A Nanobody on a CheW-Like Domain, One Mutant at a Time

Our target today is a CheW-like domain-containing protein from Candidatus Firestonebacteria, possibly one domain of a longer chain. CheW-like domains are best known from bacterial chemotaxis signalling. The binder is a nanobody of 117 residues, numbered straight along the chain rather than by an antibody scheme.

Target sequence: MIQEKQFSLLLFSISGNKYFIDINFLLEIIPFQAITRLPGSSEKITGITNYRGQIIGVFDLPQILNITEDKDRKNRIIVVKNNKENFGFAVSRVFEVAYINKDDIKKSYGMFTFIASYKGEEIEVLNPAKISQEEK
Starting binder sequence: EVQLVESGGGLVQPGGSLRLSCVGSGRNFVILAVGWYRQAPGQEPEFLARITLGGYADYADSVKGRFTISRDLAKSTVYLQMDYLKPEDTAVYYCNADSSSDDETAWGQGTQVTVSS

Backbone model:
């Protein structure tokens, strides 16, 4: 494998907000599909869905990020690789992969690993480990 | 726009092996699921194998155990290793990249595989 000096980040949107996630955490981006709600589960969990024969949890990213959800239709589920359990979250739109140099990032906190400068915007990069911690 | 180029086809004897390559271009190729299909003259295309961004692979029953799909994200390349080839594997092999199940797909030009003694 060629050593990269860049981050490979997937740009997506949810509720009108843009975010990045590092593609090294991803298993697949699939079309939106039915999510079965689990009564009594956390408000931060939308429910469960079937991914290639596995039941995975689908997290409610707006609830986790404490952002106002608008009526944007969810079109995709991003499936994330995780050592404990794979999981997903629904997003409004997937855009492109951006290749971001180390010089174009700065530290962030909480649900985000860092902030990346891209096309004149500052965009927060999600930390997948923090998303999965919310299931408890 | 994603573009795909297949290579590695050729003439091989029964029981032999070939390794096909699918080189993708375009900055979004790495996030696409990539599949291999084949088509013999007068037949419908047949799905063979598919690999996701994260390396999850699916196989058609007809090739399971003989074909192996893999990918190298850094080289923007997906491979199909074909072992124990049979005359019925003779076909034009195509790779395909799908941005989503309901979006338009990209196809390569195809590479001929001929298994004959």
């Amino acid at each position: 494998m060629i050593q990269e000096k860049q981050f490979s980040l997937l740009l997506f949107s949810i509720s009108g907000n843009k975010y990045f996630i590092d593609i090294n955490f991803l298993l697949e981006i699939i079309p939106f599909q039915a999510i079965t709600r689990l009564p009594g589960s956390s408000e931060k969990i939308t429910g469960i869905t079937n991914y290639r024969g596995q039941i995975i949890g689908v997290f409610d990213l707006p609830q986790i990020l404490n952002i106002t959800e608008d009526k944007d239709r969810k079109n995709r589920i991003i499936v994330v690789k995780n050592n404990k359990e794979n999981f997903g979250f629904a997003v409004s739109r997937v855009f492109e992969v951006a290749y971001i140099n180390k010089d174009d990032i700065k530290k962030s906190y909480g649900m985000f690993t860092f902030i990346a400068s891209y096309k004149g915007e500052e965009i927060e990069v999600l930390n997948p480990a923090k998303i999965s911690q919310e299931e408890k | 726009e994603v573009q795909l180029v297949e290579s590695g086809g050729g003439l091989v004897q029964p029981g032999g092996s070939l390794r096909l390559s699918c080189v993708g271009s375009g900055r979004n190729f790495v996030i696409l699921a990539v599949g291999w299909y084949r088509q013999a003259p007068g037949q419908e295309p047949e799905f063979l194998a598919r690999i996701t961004l994260g390396g999850y692979a699916d196989y058609a029953d007809s090739v399971k155990g003989r074909f192996t799909i893999s990918r190298d994200l850094a080289k923007s390349t997906v491979y199909l290793q074909m072992d124990y080839l049979k005359p019925e594997d003779t076909a034009v092999y195509y790779c395909n990249a799908d941005s989503s199940s309901d979006d338009e797909t990209a196809w390569g030009q195809g590479t001929q595989v001929t298994v004959s003694s």

Every structure and every binding effect I describe is a model's prediction; none of it was measured at the bench.

Now the site. It is mostly strand, and it mixes two characters. There are greasy residues, among them the target's Leu10, Ile23, Ile29, Val94 and Val97, and there are charged ones: Glu28, Arg52, Arg76 and Glu96. In the starting model, the binder's first loop lies along this surface, with the side chains of Arg27 and Asn28 hydrogen bonded to the backbone of the target's Val97, and Val30 and Ile31 against its greasy patch. In the second loop, Thr52 and Gly54 hold the target's Leu27, Leu53 rests on Ile23 and Leu26, and Tyr56 and Asp58 meet Arg52. The third loop offers little beyond Ser101 touching the target's Pro31. This starting design is our first parent.

1. When you put N28Y into the binder, predicted affinity for the target holds. In the parent, Asn28 sits in the first loop, against the target's Glu96 and hydrogen bonded to the backbone of Val97. Tyr28 gives up both contacts and lies on Phe95 instead, while the binder's Ser101 picks up a hydrogen bond to Arg76. A plausible reading is that aromatic contact makes up for the lost polar ones. A tie does not replace the parent, so Asn28 stays.

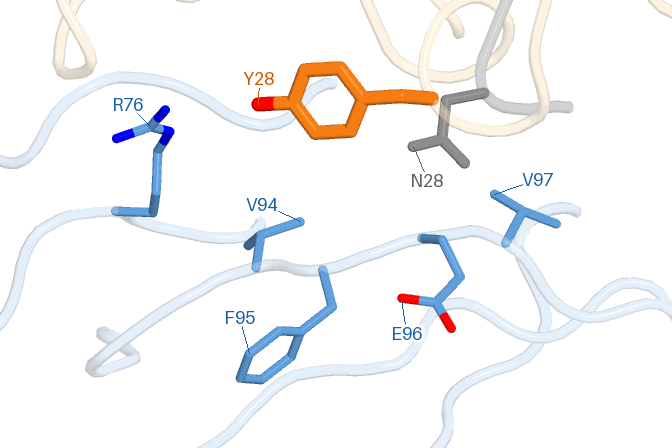
Close-up of N28Y, with the old side chain in gray, the new one in orange and target residues, including Phe95, Glu96 and Val97, in blue. Only one of the repeated predictions is pictured each time, with dashes for its possible hydrogen bonds; a bond that most other predictions lack is treated as absent in the text.

2. Introduced into the binder, R27Y + T52K gives a predicted affinity that is compromised. In the parent, the side chains of Arg27 and Thr52 hydrogen bond to the target's backbone, at Val97 and Leu27 respectively, and Thr52 also touches Glu28. For this mutant the model settles on no reliable arrangement, so there are no new contacts to read. Losing those two anchors may be the cause, but the pair cannot tell us which substitution matters more. The parent is unchanged.

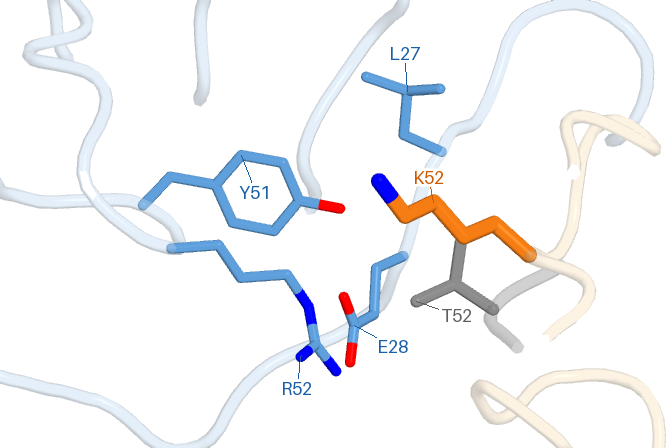
Close-up of T52K, with the target's Leu27, Glu28, Tyr51 and Arg52.

3. The thing to know about G54Y is that it weakens the predicted interaction with the target. Gly54, in the second loop, pairs backbone to backbone with the target's Leu27. With Tyr54 the model no longer places the binder with any confidence. Glycine has no side chain and tyrosine has a large one, so I suspect crowding where the two chains run close. Gly54 stays in the parent.

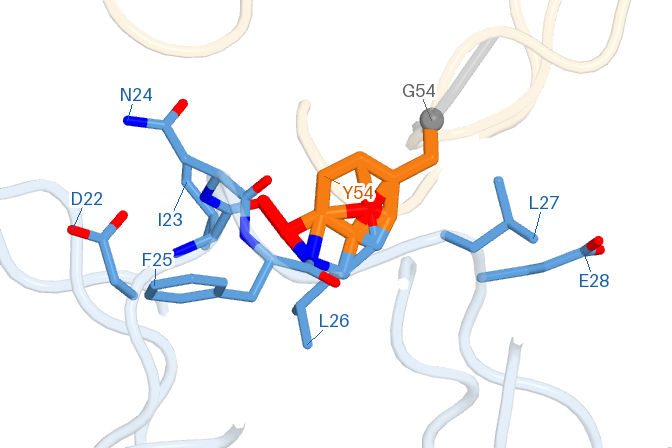
Close-up of G54Y, with target residues from Asp22 to Glu28.

4. Predicted affinity for the Y56R + D58T variant goes down. Both positions face the target's Arg52: Tyr56 lies against it, and Asp58 forms a salt bridge with it. The mutant brings a positive charge towards Arg52 and removes the negative one, and its modelled pose is unreliable. Charge repulsion is the likely reason, though the two substitutions are not separated here. The parent carries on as before.

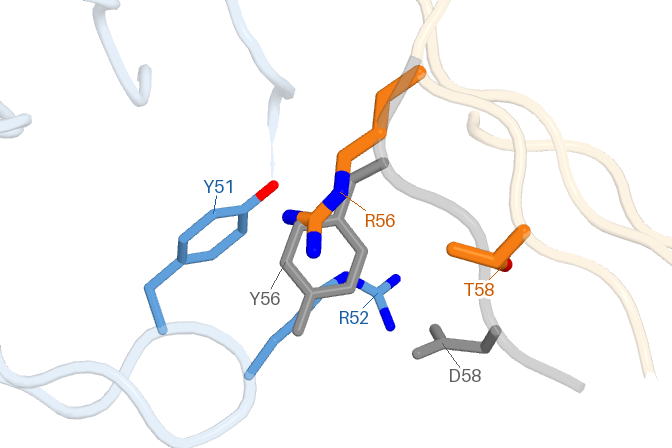
Close-up of Y56R + D58T, with the target's Tyr51 and Arg52.

5. S100I on the binder: predicted binding up vs. the parent. Ser100, in the third loop, merely comes near the target's Arg76. In the mutant, the backbone of Ile100 hydrogen bonds to Arg76, and Ile31 in the first loop now reaches Ile23. Thr52 loses its bond to the backbone of Leu27, so the gain is not free. A larger, greasier side chain probably suits this part of the site better than serine. Ile100 is carried forward, and this mutant is the new parent.

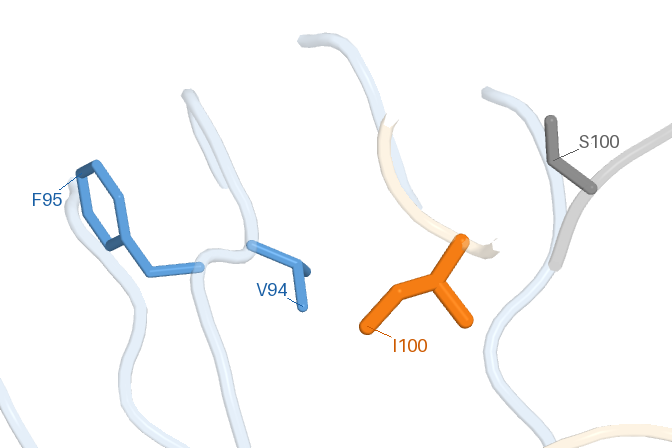
Close-up of S100I, with the old binder laid onto the new pose and the target's Val94 and Phe95 drawn.

6. When you put D58W into the binder, predicted affinity for the target falls. Asp58 had its salt bridge with the target's Arg52; Trp58 still touches Arg52, but without a charge to pair. The whole pose shifts too. Thr52 regains its bond to Leu27, while Arg27 loses its bonds to Tyr99 and Tyr118, and Val30 leaves Ile23. The missing charge pair is the simplest explanation, and the shift may add to it. Asp58 stays in the parent.

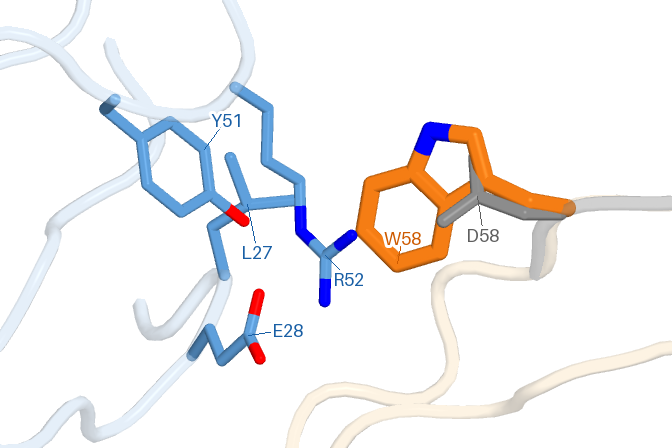
Close-up of D58W, with the old binder laid onto the new pose and the target's Leu27, Glu28, Tyr51 and Arg52 drawn.

7. Introduced into the binder, I100T gives a predicted affinity that is compromised. The backbone bond from position 100 to the target's Arg76 goes, leaving Thr100 only loosely nearby. Other contacts appear: Thr52 bonds to the backbone of Leu27, Leu53 meets Ile23, and Ile31 trades Ile23 for Leu10. They do not rescue the prediction. Threonine is smaller and more polar than isoleucine, which probably suits this spot less well. The parent keeps Ile100.

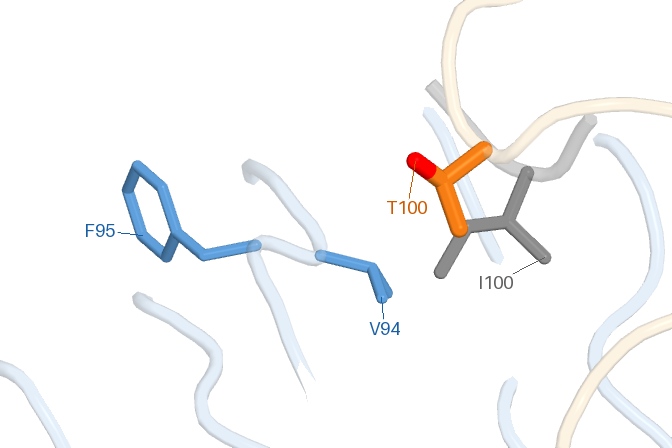
Close-up of I100T, with the target's Val94 and Phe95.

8. The thing to know about R27Y + N28Y is that it greatly weakens the predicted interaction with the target. In this parent, Arg27 is busy: a salt bridge with the target's Glu96, and hydrogen bonds to Val97, Tyr99 and Tyr118. Asn28 also bonds to the backbone of Val97. With two tyrosines the model finds no dependable pose. Tyrosine cannot replace arginine's positive charge, which may be much of the trouble. N28Y alone held level earlier, but on a different parent, so blame stays with the pair. Neither substitution is kept.

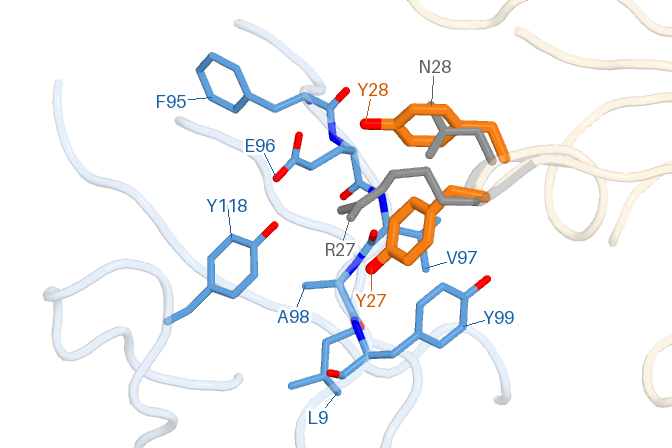
Close-up of R27Y + N28Y, laid onto the earlier design's pose, with target residues including Glu96, Val97, Tyr99 and Tyr118.

9. Predicted affinity for the I31V + G54D variant goes down, and by a lot. Ile31 sits among the target's Ile23, Ile29 and Val97, and Gly54 still pairs with the backbone of Leu27. The mutant has no trustworthy pose. Valine is only a little smaller than isoleucine, whereas aspartate puts a charged side chain where there was none, so I lean towards position 54 as the problem. The pair itself cannot prove it. The parent is unchanged.

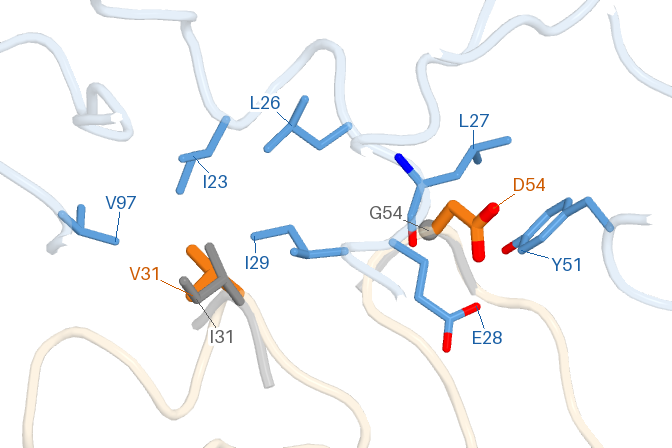
Close-up of I31V + G54D, laid onto the earlier design's pose, with target residues including Ile23, Leu27, Ile29 and Val97.

10. G54Y on the binder: predicted binding far down vs. the parent. This is the substitution we saw on the starting design, now with Ile100 present. Again Gly54 gives up its backbone pairing with the target's Leu27, and again the model has no firm pose to offer. The same crowding argument fits, and the better third loop does not compensate. Gly54 remains.

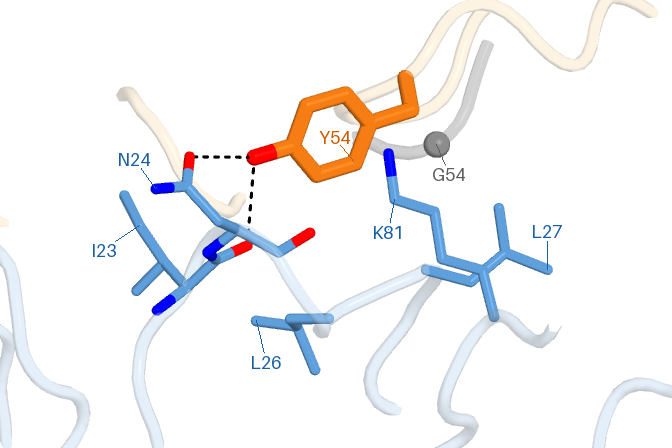
Close-up of G54Y, with the target's Ile23, Asn24, Leu26, Leu27 and Lys81.

11. When you put I31V + A33S into the binder, predicted affinity for the target rises. Val31 keeps all three of its parent's neighbours, Ile23, Ile29 and Val97. Position 33, which had no steady contact as alanine, now hydrogen bonds to the target's Glu28 as serine. Asp102 in the third loop also gains a backbone bond to Arg76. Serine's added polarity beside a charged residue is a reasonable explanation, but the two substitutions arrive together and share the credit. Both go into the new parent.

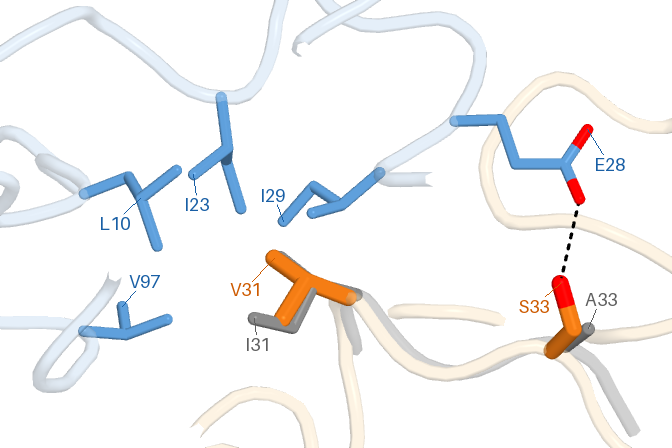
Close-up of I31V + A33S, with the target's Leu10, Ile23, Glu28, Ile29 and Val97.

12. Introduced into the binder, I100T gives a predicted affinity that is compromised. We have met this one too, but on this parent the backbone bond to the target's Arg76 survives. What goes is the contact between side chain 100 and Val94. In the first loop, Arg27 loses its bond to Tyr99, and Asn28 loses both Glu96 and Val97. Less greasy surface against Val94 probably contributes. Ile100 stays.

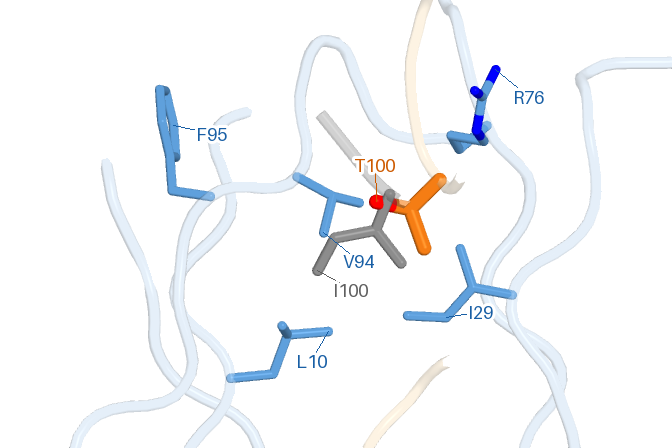
Close-up of I100T, with the target's Leu10, Ile29, Arg76, Val94 and Phe95.

13. The thing to know about T52I is that it weakens the predicted interaction with the target. Ile52 keeps the binder's contact with Glu28 and adds one with the target's Arg52. Yet Ser33 loses its bond to Glu28, and Tyr56 comes away from Arg52. A greasy side chain between two charged residues is likely a poor match, even when it touches both. Thr52 stays in the parent.

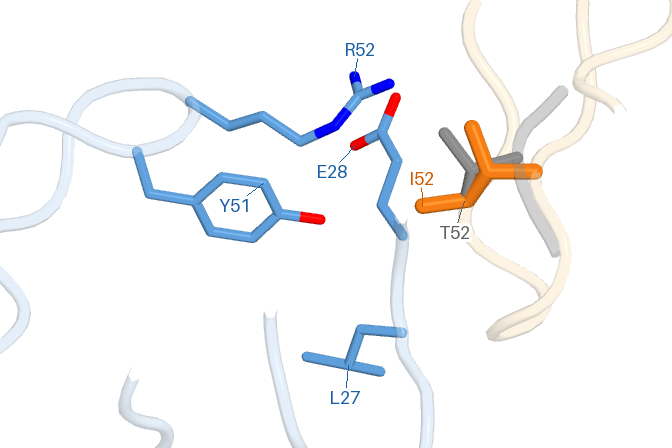
Close-up of T52I, with the target's Leu27, Glu28, Tyr51 and Arg52.

14. Predicted affinity for the S101L variant goes up. Ser101 only skirts the target's Val94 and Phe95, while Leu101 settles against Val94. There are costs: Ile100 leaves Val94, Ser33 loses its bond to Glu28, and Asp102 loses its backbone bond to Arg76. The likely gain is a greasy side chain on a greasy neighbour, although the contact tally alone would not have told you the result. Leu101 joins the new parent.

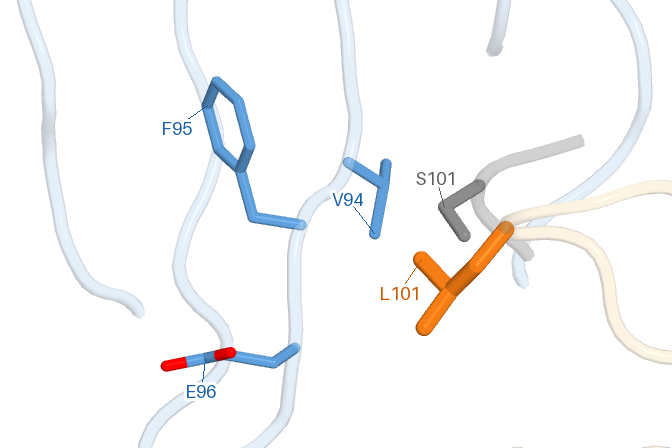
Close-up of S101L, with the target's Val94, Phe95 and Glu96.

15. D102S on the binder: predicted binding down vs. the parent. Position 102 has no steady contact with the target in this parent, and none as serine. The contacts therefore don't explain the drop. The substitution does remove a negative charge from the third loop, but whether that is the cause stays open. Asp102 is kept.

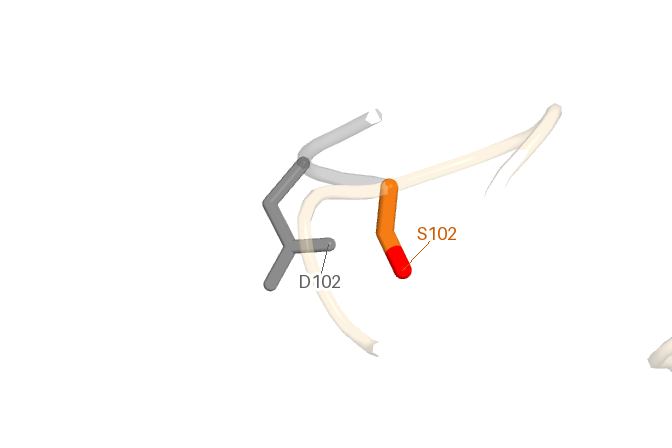
Close-up of D102S, where no target residue is close enough to be drawn.

16. When you put D58G into the binder, predicted affinity for the target falls. Asp58 loses its salt bridge with the target's Arg52, and Gly58, with no side chain, puts nothing in its place. Here the substitution stands alone, and the lost charge pair is the natural inference. The parent keeps Asp58.

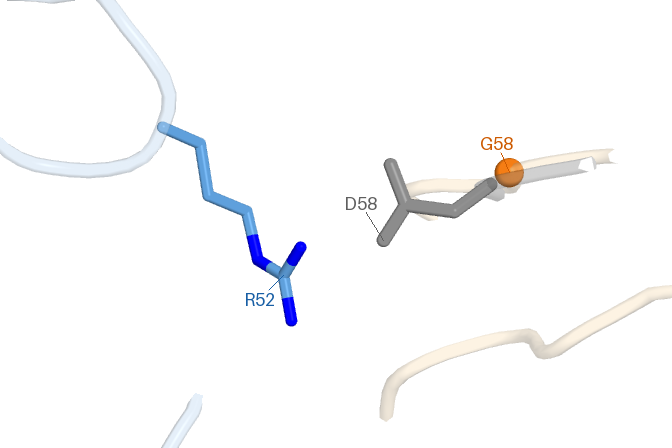
Close-up of D58G, with the target's Arg52.

17. Introduced into the binder, T105D gives a predicted affinity that is improved. Position 105, late in the third loop, touches nothing steadily before or after. The changes are nearby: Asp102 takes over from Asp103 the salt bridge with the target's Arg76, Leu101 makes a backbone bond to Arg76 but leaves Val94, and Ile100 returns to Val94. Arg27 also no longer sits close to the like-charged Lys119. An extra negative charge may favor this rearrangement, but no direct contact proves it. Asp105 is carried forward.

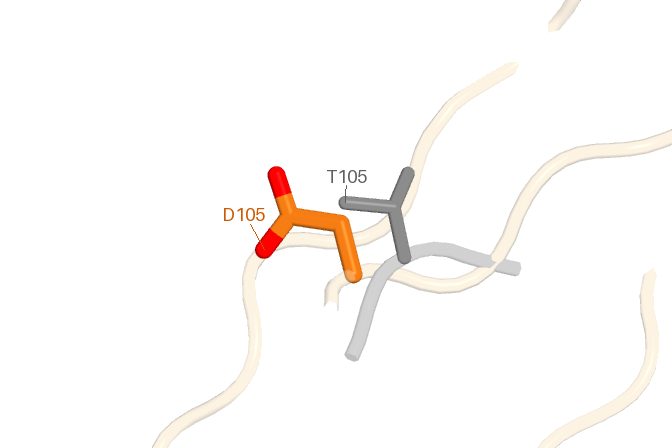
Close-up of T105D, where no target residue is close enough to be drawn.

That last mutant is the best design overall, predicted to bind far better than the start. It carries I31V, A33S, S100I, S101L and T105D.

Final binder sequence: EVQLVESGGGLVQPGGSLRLSCVGSGRNFVVLSVGWYRQAPGQEPEFLARITLGGYADYADSVKGRFTISRDLAKSTVYLQMDYLKPEDTAVYYCNADSILDDEDAWGQGTQVTVSS

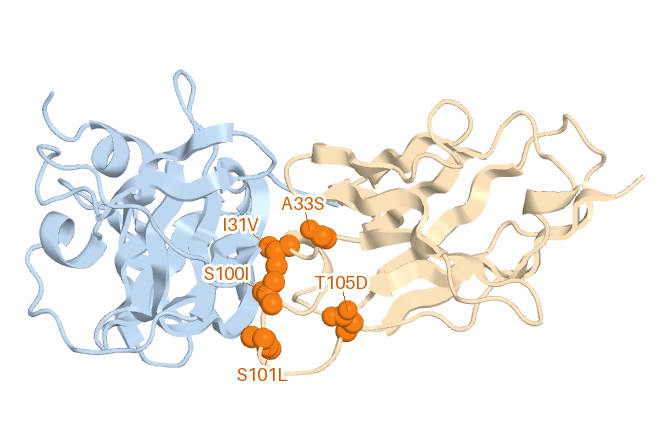
The whole final complex, with the target in pale blue, the binder in pale orange and the side chains that differ from the start as orange spheres.

So what does this target want from a binder, as far as the predictions go? In the first loop, they favor a positive charge at 27, facing Glu96, though Arg27 was only replaced alongside other residues. Asn28 is a sound choice; tyrosine matched it once, alone, on the starting design. Position 31 wants a modest greasy side chain, and valine works when serine is at 33, though neither was tried alone.

In the second loop, they favor small, polar Thr52 over isoleucine, and Gly54 with no side chain at all: tyrosine failed there on two parents, and aspartate failed in a pair. Keep the negative charge at 58 for Arg52, since tryptophan and glycine each lowered the prediction. Tyr56 is best left alone, though arginine there was only tried with Asp58 also gone.

In the third loop, they favor greasy side chains at 100 and 101, near Val94 and Phe95, with isoleucine beating both serine and threonine at 100. They also favor negative charge at 102 and 105, close to a site that holds Arg76, though the reason is less certain. Above all, avoid bulk at 54 and the loss of the charge that meets Arg52.